Scientist: The target is a HotDog ACOT-type domain-containing protein.

Target sequence: MTDLPRHQLTMTVLMTPDMANFSGNVHGGALLKLMDEAAYACASRFAGAYCVTLSVDQVTFKQPVHVGELVTFLASVNYTGRTSMEIGISVIAEDIRAQTVRHTNSCYFTMVALGDDKRPVDIPAHAPSGEIETRRWQEADQRRAQRLAAAKR

Starting minibinder sequence: DDDDDEGRIVDYFYRGDYLFVLYEFPDGSFLLGVYDASADLSDDDTEMVFSISFVYDDDNDPEEALKSLLDFAKSLLNL

Modelled complex:
Amino acid sequence: MTDLPRHQLTMTVLMTPDMANFSGNVHGGALLKLMDEAAYACASRFAGAYCVTLSVDQVTFKQPVHVGELVTFLASVNYTGRTSMEIGISVIAEDIRAQTVRHTNSCYFTMVALGDDKRPVDIPAHAPSGEIETRRWQEADQRRAQRLAAAKR
Amino acid sequence: DDDDDEGRIVDYFYRGDYLFVLYEFPDGSFLLGVYDASADLSDDDTEMVFSISFVYDDDNDPEEALKSLLDFAKSLLNL
Repeated sequence: MTDLPRHQLTMTVLMTPDMANFSGNVHGGALLKLMDEAAYACASRFAGAYCVTLSVDQVTFKQPVHVGELVTFLASVNYTGRTSMEIGISVIAEDIRAQTVRHTNSCYFTMVALGDDKRPVDIPAHAPSGEIETRRWQEADQRRAQRLAAAKR
Repeated sequence: DDDDDEGRIVDYFYRGDYLFVLYEFPDGSFLLGVYDASADLSDDDTEMVFSISFVYDDDNDPEEALKSLLDFAKSLLNL
């Protein structure tokens, strides 16, 4: 059982050589796959349903992540619609030997809950509580609006 | 009206049942949009089945970054 609220999930993974290029820098694709796994786990547990990724927003890799670092994916439901939600993923890298921790990036996954017939199903509403969750909701709604506007061009 | 400066197609290709389109926006950001291969992009109601928005960071090799995003998209679509 986790100590986190239903709308949050934490996943910690040690970076291994099979995830990295020859310089020991972890491939951006490996990190993105792990972020998607965290987003799926967070979304599917919140919704009580199988979820699929509809979009990923703000992919950037500002700092390299290296083999041997401990990487934590902090996932949270930021926004809910009727059958969809946005999962925010914050990526925290720990250099175990230096005992330092840094935020490397954040990405936002739009997830849709599906029923057994592969059609969207209703999900519980996330009611933001307090200033931080309210800001996250508002920012997620803005990202959704901007994505919809871009698609109509 | 297509003379909006918000974005333009800079590359596209087909893979499997999908059409991949790369858009570049004036603010330096990009969108990788994926459509059903039969999609008519001139139809205003045509929707992406999947998308990734991103920027190239100064520390990224643009070719490697795009390859990572394409590999991720292909994995989600079982290609």

However plausible they seem, the structures and binding effects here are computed predictions, not measurements.

What happens when the binder takes I52L and L69E together?

Colleague: Predicted binding is greatly reduced, so the starting binder stays as the template, the best design so far. Its I52, on strand 4, rests against target V56 and V59, while L69, on helix 1, grazes target L32 and V59. The altered binder cannot be placed reliably, so its contacts are unknown. A charge beside that hydrophobic patch could be costly, as could a different side-chain shape at 52, but the effects cannot be separated.

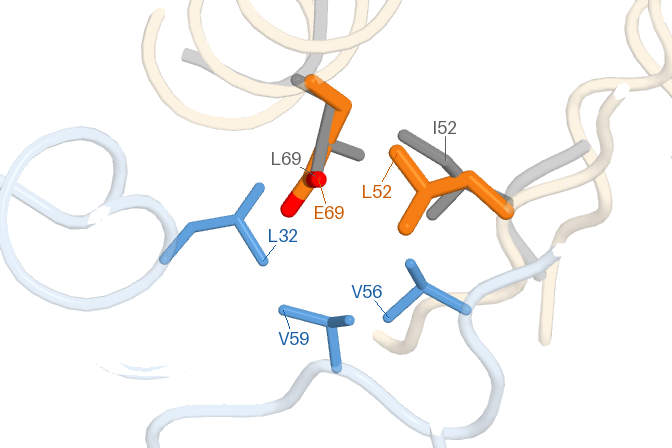
Binder replacements I52L and L69E, with old side chains in gray, new ones in orange, and target L32, V56 and V59 in blue. In every panel, a dashed line is a polar contact in that particular model; some don't hold up in repeat predictions, and the text doesn't count them.

Scientist: What about D1S, at the binder's N-terminus?

Colleague: Predicted binding is unchanged. Neither aspartate nor serine makes lasting contact with the target from this loop, and the template keeps D1.

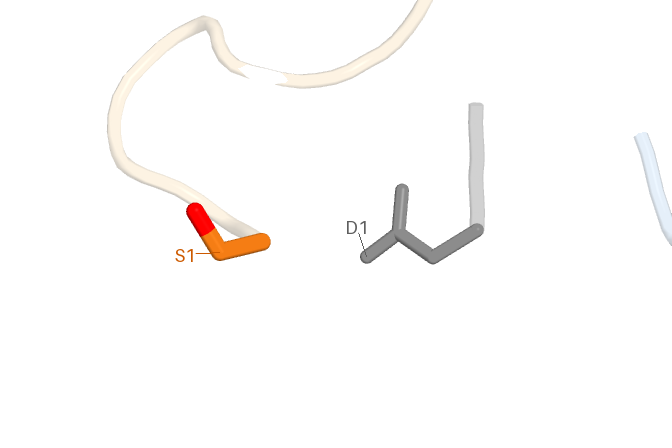
D1S, with the old binder superimposed on the new pose and no target residue near enough to draw.

Scientist: How does V55S, on strand 4, fare?

Colleague: It gives a predicted gain and becomes the template. Binder V55 forms a backbone hydrogen bond with target V59 and leans on target T60. Serine gives up the T60 contact, but its backbone pairs with both V59 and F61 of the target. Binder M48 also picks up target A151, and binder Y56 meets target F61. A smaller, unbranched side chain may let the strands pair further along their edges.

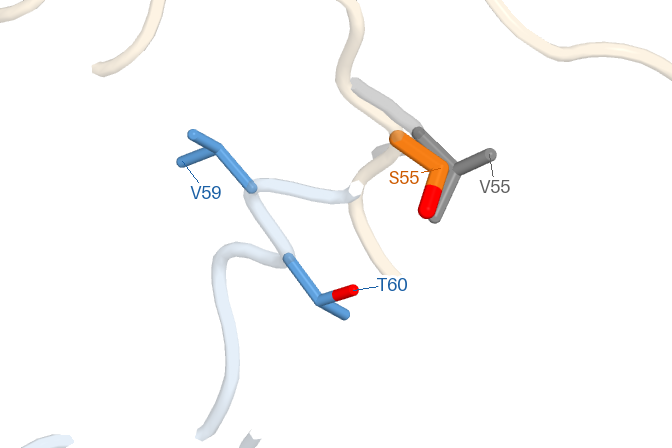
V55S beside target V59 and T60.

Scientist: And L76K, on helix 1?

Colleague: Predicted binding is improved, and the lysine is carried forward. Binder L76 lies against target T53, whereas K76 forms a salt bridge with target D36. Lysine is long and flexible enough to bring a positive charge to that acidic helix residue, which seems to outweigh losing the leucine contact and one between binder F50 and target S55.

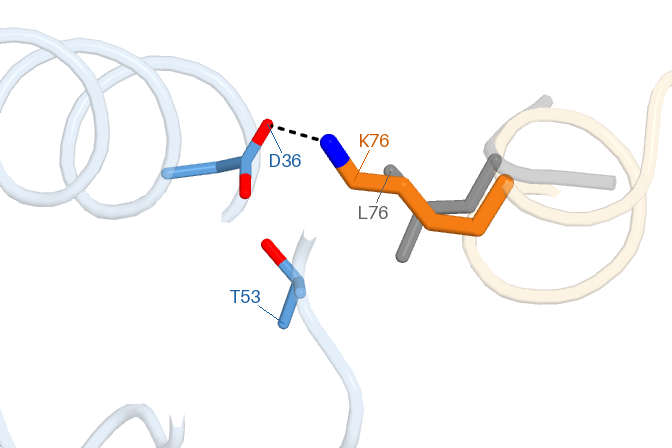
L76K with target D36 and T53.

Scientist: Back at binder position 55, what does S55P do?

Colleague: It causes a large predicted loss, so the template keeps serine. Proline touches target Q58 and T60, but the serine's backbone hydrogen bonds to target V59 and F61 are gone. In the following loop, binder D57 and N60 lose their hydrogen bonds to the backbone of target F61 and K62, respectively. Proline has no amide hydrogen to donate and its ring constrains the chain, so it probably unzips this end of the strand pairing. A new contact between binder L69 and target V59 does not compensate.

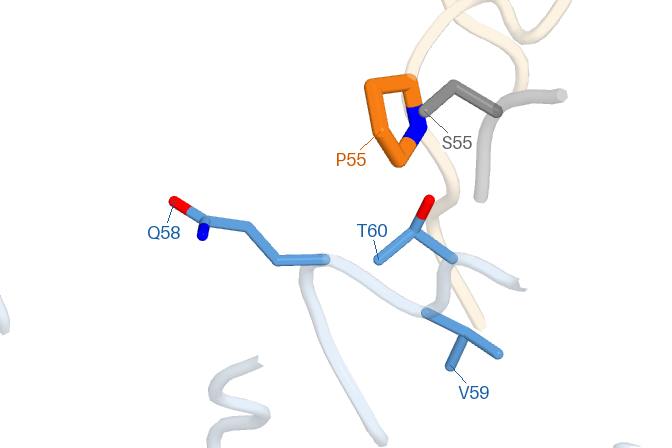
S55P alongside target Q58, V59 and T60.

Scientist: What is the effect of L79V, at the C-terminus?

Colleague: It is predicted to be neutral. Neither side chain engages the target consistently, and L79 stays.

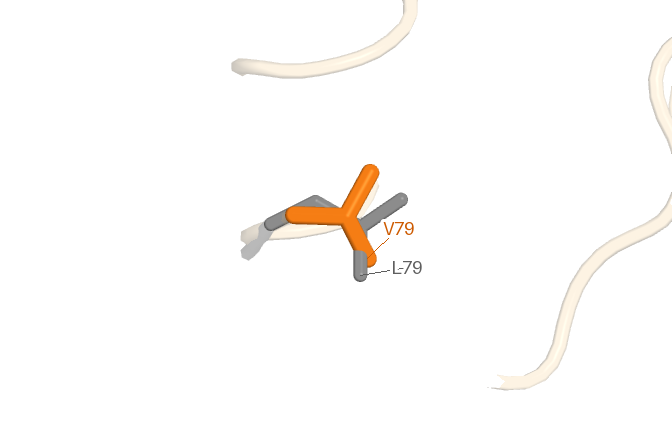
L79V, with no target residue close enough to show.

Scientist: How does a design combining Y56V and N60A compare?

Colleague: The predicted effect is positive, and both enter the template. Binder Y56 only skims target F61, while valine, a good strand former, settles against it. In the loop, binder N60 touches target F61 and hydrogen-bonds to the backbone of F61 and K62. Alanine loses those bonds but nestles against both residues. Binder D59 also reaches target Q63, and binder S68 gains contact with target F61 and a hydrogen bond to the target G29 backbone. Smaller side chains may let the binder close around the F61 ring, though neither replacement can be credited alone.

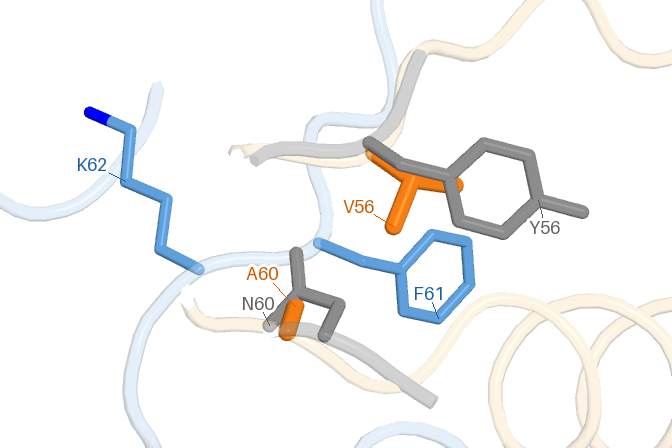
Y56V and N60A near target F61 and K62.

Scientist: What comes of F72M, in the helix?

Colleague: Predicted binding is reduced, and F72 is retained. The phenylalanine sits against target L32 and D36. Methionine keeps those neighbours and adds target V56 and F109, so touching more residues is no guarantee of a gain. Meanwhile, binder K76 gains a hydrogen bond to target T53 but fits less closely against D36, and binder A60 loses target K62. Perhaps the rigid ring positions the helix better than a flexible chain does.

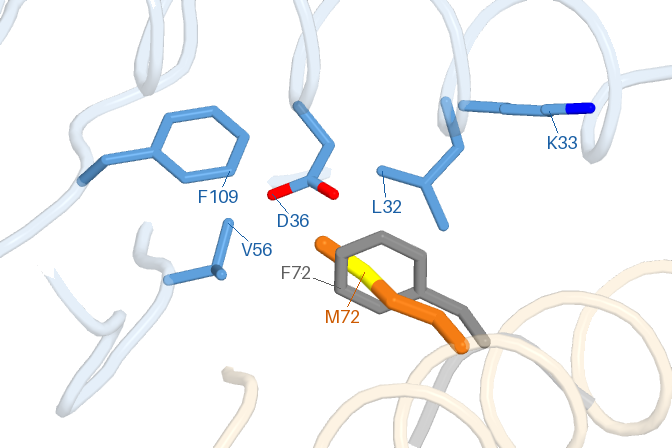
F72M among target L32, K33, D36, V56 and F109.

Scientist: And if the helix takes L69V?

Colleague: That is predicted to be beneficial, and this design becomes the template. Leucine and valine both contact target F61. The differences lie elsewhere: binder I52 gains target L32, while binder V56 loses target F61. The shorter side chain may let I52 sit deeper in the hydrophobic patch, though the contacts don't settle it. Unlike the glutamate tried here alongside I52L, valine keeps the site nonpolar.

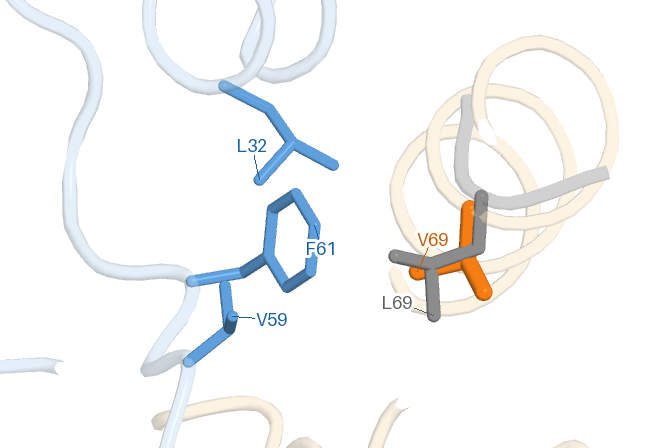
L69V with target L32, V59 and F61.

Scientist: What does D5L do in the N-terminal loop?

Colleague: It leaves predicted binding about the same. The aspartate has no regular partner on the target and leucine finds none either, so D5 remains.

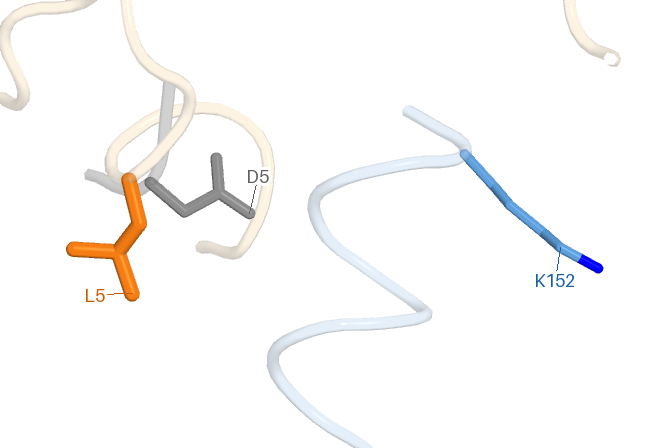
D5L in the vicinity of target K152.

Scientist: How about D59S, in the loop after strand 4?

Colleague: The predicted effect is neutral, and the template keeps D59. Both residues touch target Q63, and serine adds a hydrogen bond to its backbone. That bond may merely replace one with water, leaving little net benefit.

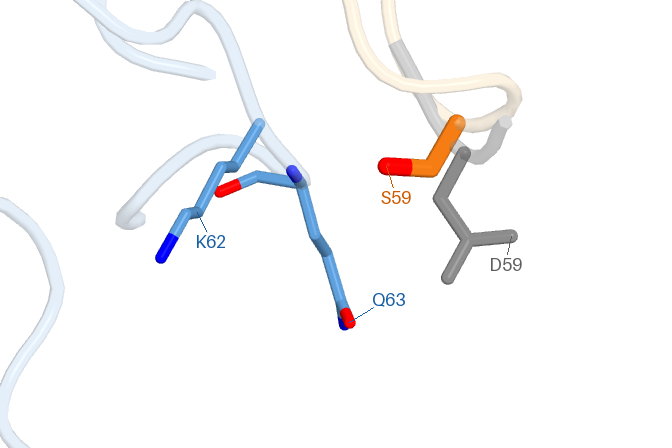
D59S next to target K62 and Q63.

Scientist: What happens with D44P?

Colleague: There is no clear predicted gain or loss, so it is not adopted. Binder D44 has no persistent target contact, while proline meets R153, the last residue of the target chain, which may be too mobile to offer much. Proline is probably tolerated here because this loop position, unlike binder 55, does not pair with the target's backbone.

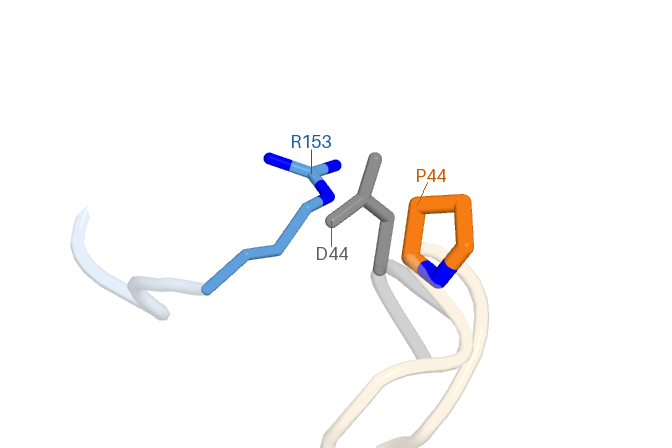
D44P with target R153.

Scientist: And S75Y, on helix 1?

Colleague: Predicted binding holds level, and S75 stays. The serine has no stable target partner, whereas tyrosine lies against target K33. Binder D5 gains a salt bridge with target R153, and binder S68 meets target G28. However, binder I52 loses target L32 and V59, and binder E64 loses its hydrogen bond to target H27. These changes plausibly cancel.

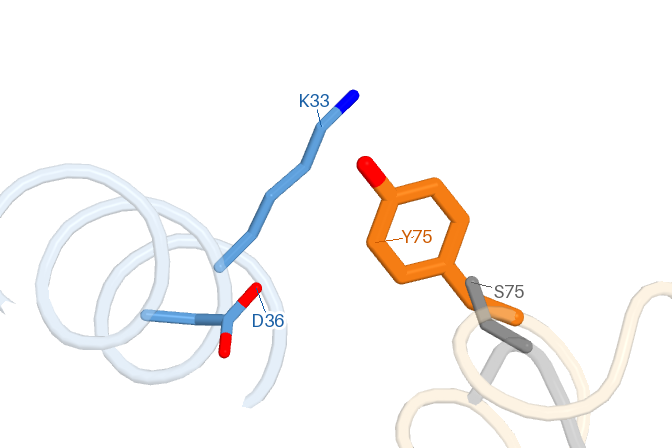
S75Y beside target K33 and D36.

Scientist: Where does E6H leave things?

Colleague: Predicted binding is unchanged, as is the template. Binder E6 just brushes target R153, and histidine holds no contact. The hydrogen bond from binder E64 to target H27 disappears here too, which suggests it is dispensable.

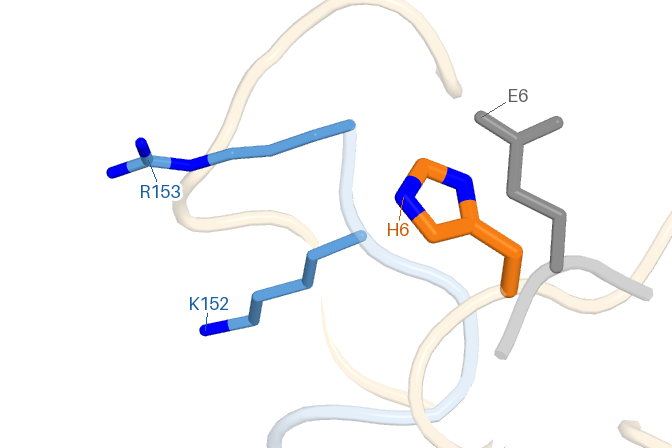
E6H near target K152 and R153.

Scientist: What about F50Y together with E64M?

Colleague: The pair is predicted to be strongly deleterious, and neither is kept. On strand 4, tyrosine contacts target T53 and L54 just as F50 does. On the helix, methionine loses the E64 hydrogen bond to target H27 and finds nothing in exchange. Binder I52 also loses target L32 and V59. The S75Y design sheds the same contacts without a predicted penalty, although it gains others. The added hydroxyl at 50 might be poorly accommodated, but the contacts don't fully explain the loss or show which replacement causes it.

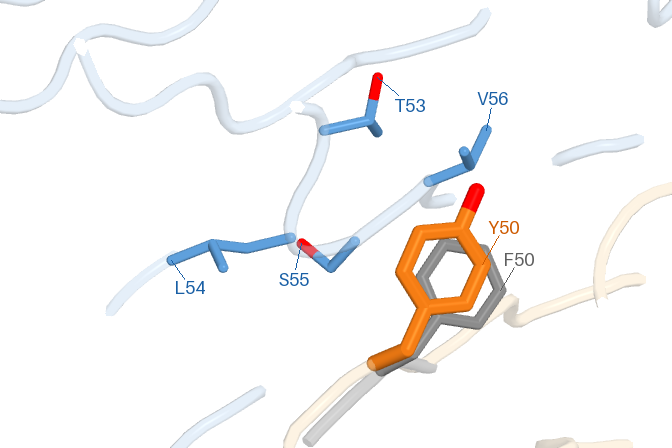
F50Y with target T53, L54, S55 and V56.

Scientist: How does A65M turn out?

Colleague: Its predicted effect is negative, so the template retains A65. Either residue touches target F61 from the helix, but with methionine, binder F54 loses that ring and binder A60 loses both target F61 and K62. Binder S55 does gain a hydrogen bond to target T60. The longer side chain probably crowds its neighbours away from F61.

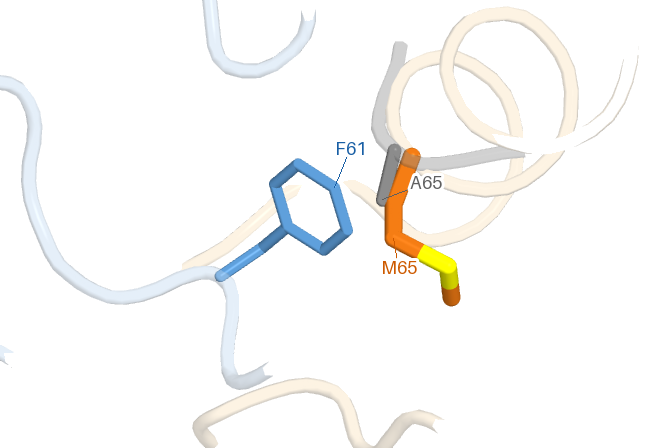
A65M against target F61.

Scientist: What does the charge reversal E63R do?

Colleague: It is predicted to be neutral and is not carried forward. This helix position stays out of the interface with either charge.

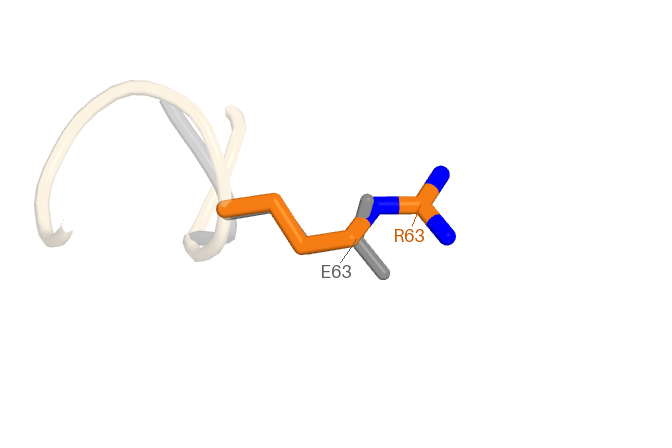
E63R, with no target residue within drawing range.

Scientist: And D58E?

Colleague: Predicted binding is much the same, so D58 stays. Although its loop neighbours contact the target, neither the shorter nor the longer acid does so consistently.

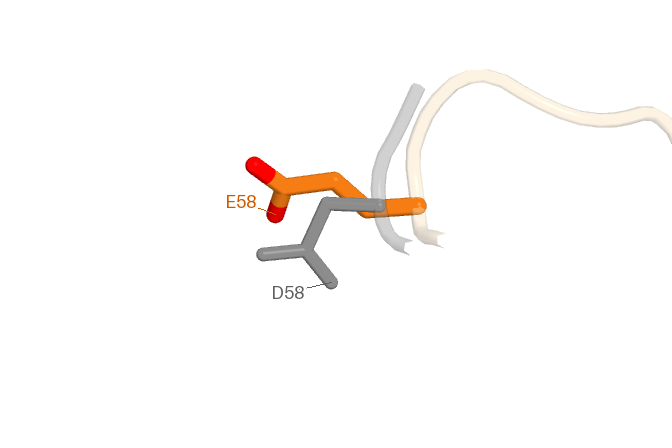
D58E, with no target residue near enough to appear.

Scientist: What is the result of E6D?

Colleague: Predicted binding is unaffected, and the template keeps E6. Aspartate, like glutamate, makes only glancing contact with target R153. Together with E6H, this suggests that the position contributes little.

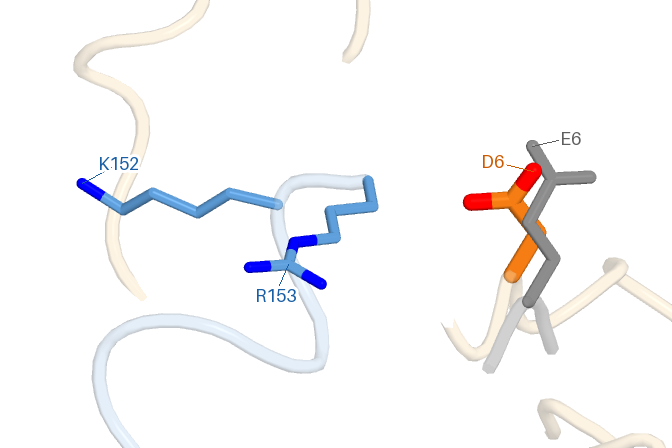
E6D near target K152 and R153.

Scientist: Which design is best overall?

Colleague: The one carrying V55S, Y56V, N60A, L69V and L76K. Its predicted binding is greatly improved over the start, and its interface is modelled with confidence.

Its sequence is: DDDDDEGRIVDYFYRGDYLFVLYEFPDGSFLLGVYDASADLSDDDTEMVFSISFSVDDDADPEEALKSVLDFAKSKLNL

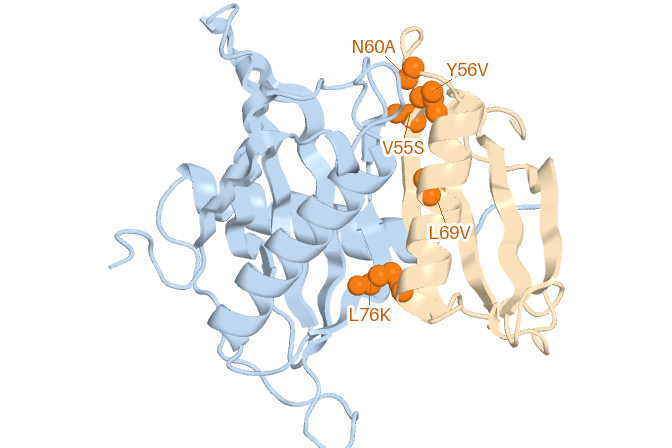
The whole final complex, with the target pale blue, the binder pale orange and side chains that differ from the start as orange spheres.

Scientist: So what does this target want from a binder?

Colleague: The predictions favor a strand that pairs edge to edge with the target's backbone from L54 to F61. Binder S51, S53 and S55 supply that pairing, and D57 continues it into the loop. At binder 55, serine is preferred to valine, and proline is best avoided.

They also favor hydrophobic side chains beside the pairing: binder F50 against target T53 and L54, I52 against target L32, V56 and V59, and F54 against target V59 and F61. The remaining space around target F61 seems to suit compact residues, as in binder A60, A65, S68 and V69. Alanine does better than methionine at 65, and valine better than leucine at 69. Further along the helix, the preference is for phenylalanine over methionine at 72, covering target L32, D36 and V56, and for lysine at 76 to pair with target D36.

The predictions argue against combining I52L with L69E, or F50Y with E64M. They show little to gain from the replacements tried at the binder's termini and outlying positions, or from extra contact with target R153. What they favor is an intact strand pairing, a close but uncrowded fit around target F61, and a positive charge facing target D36.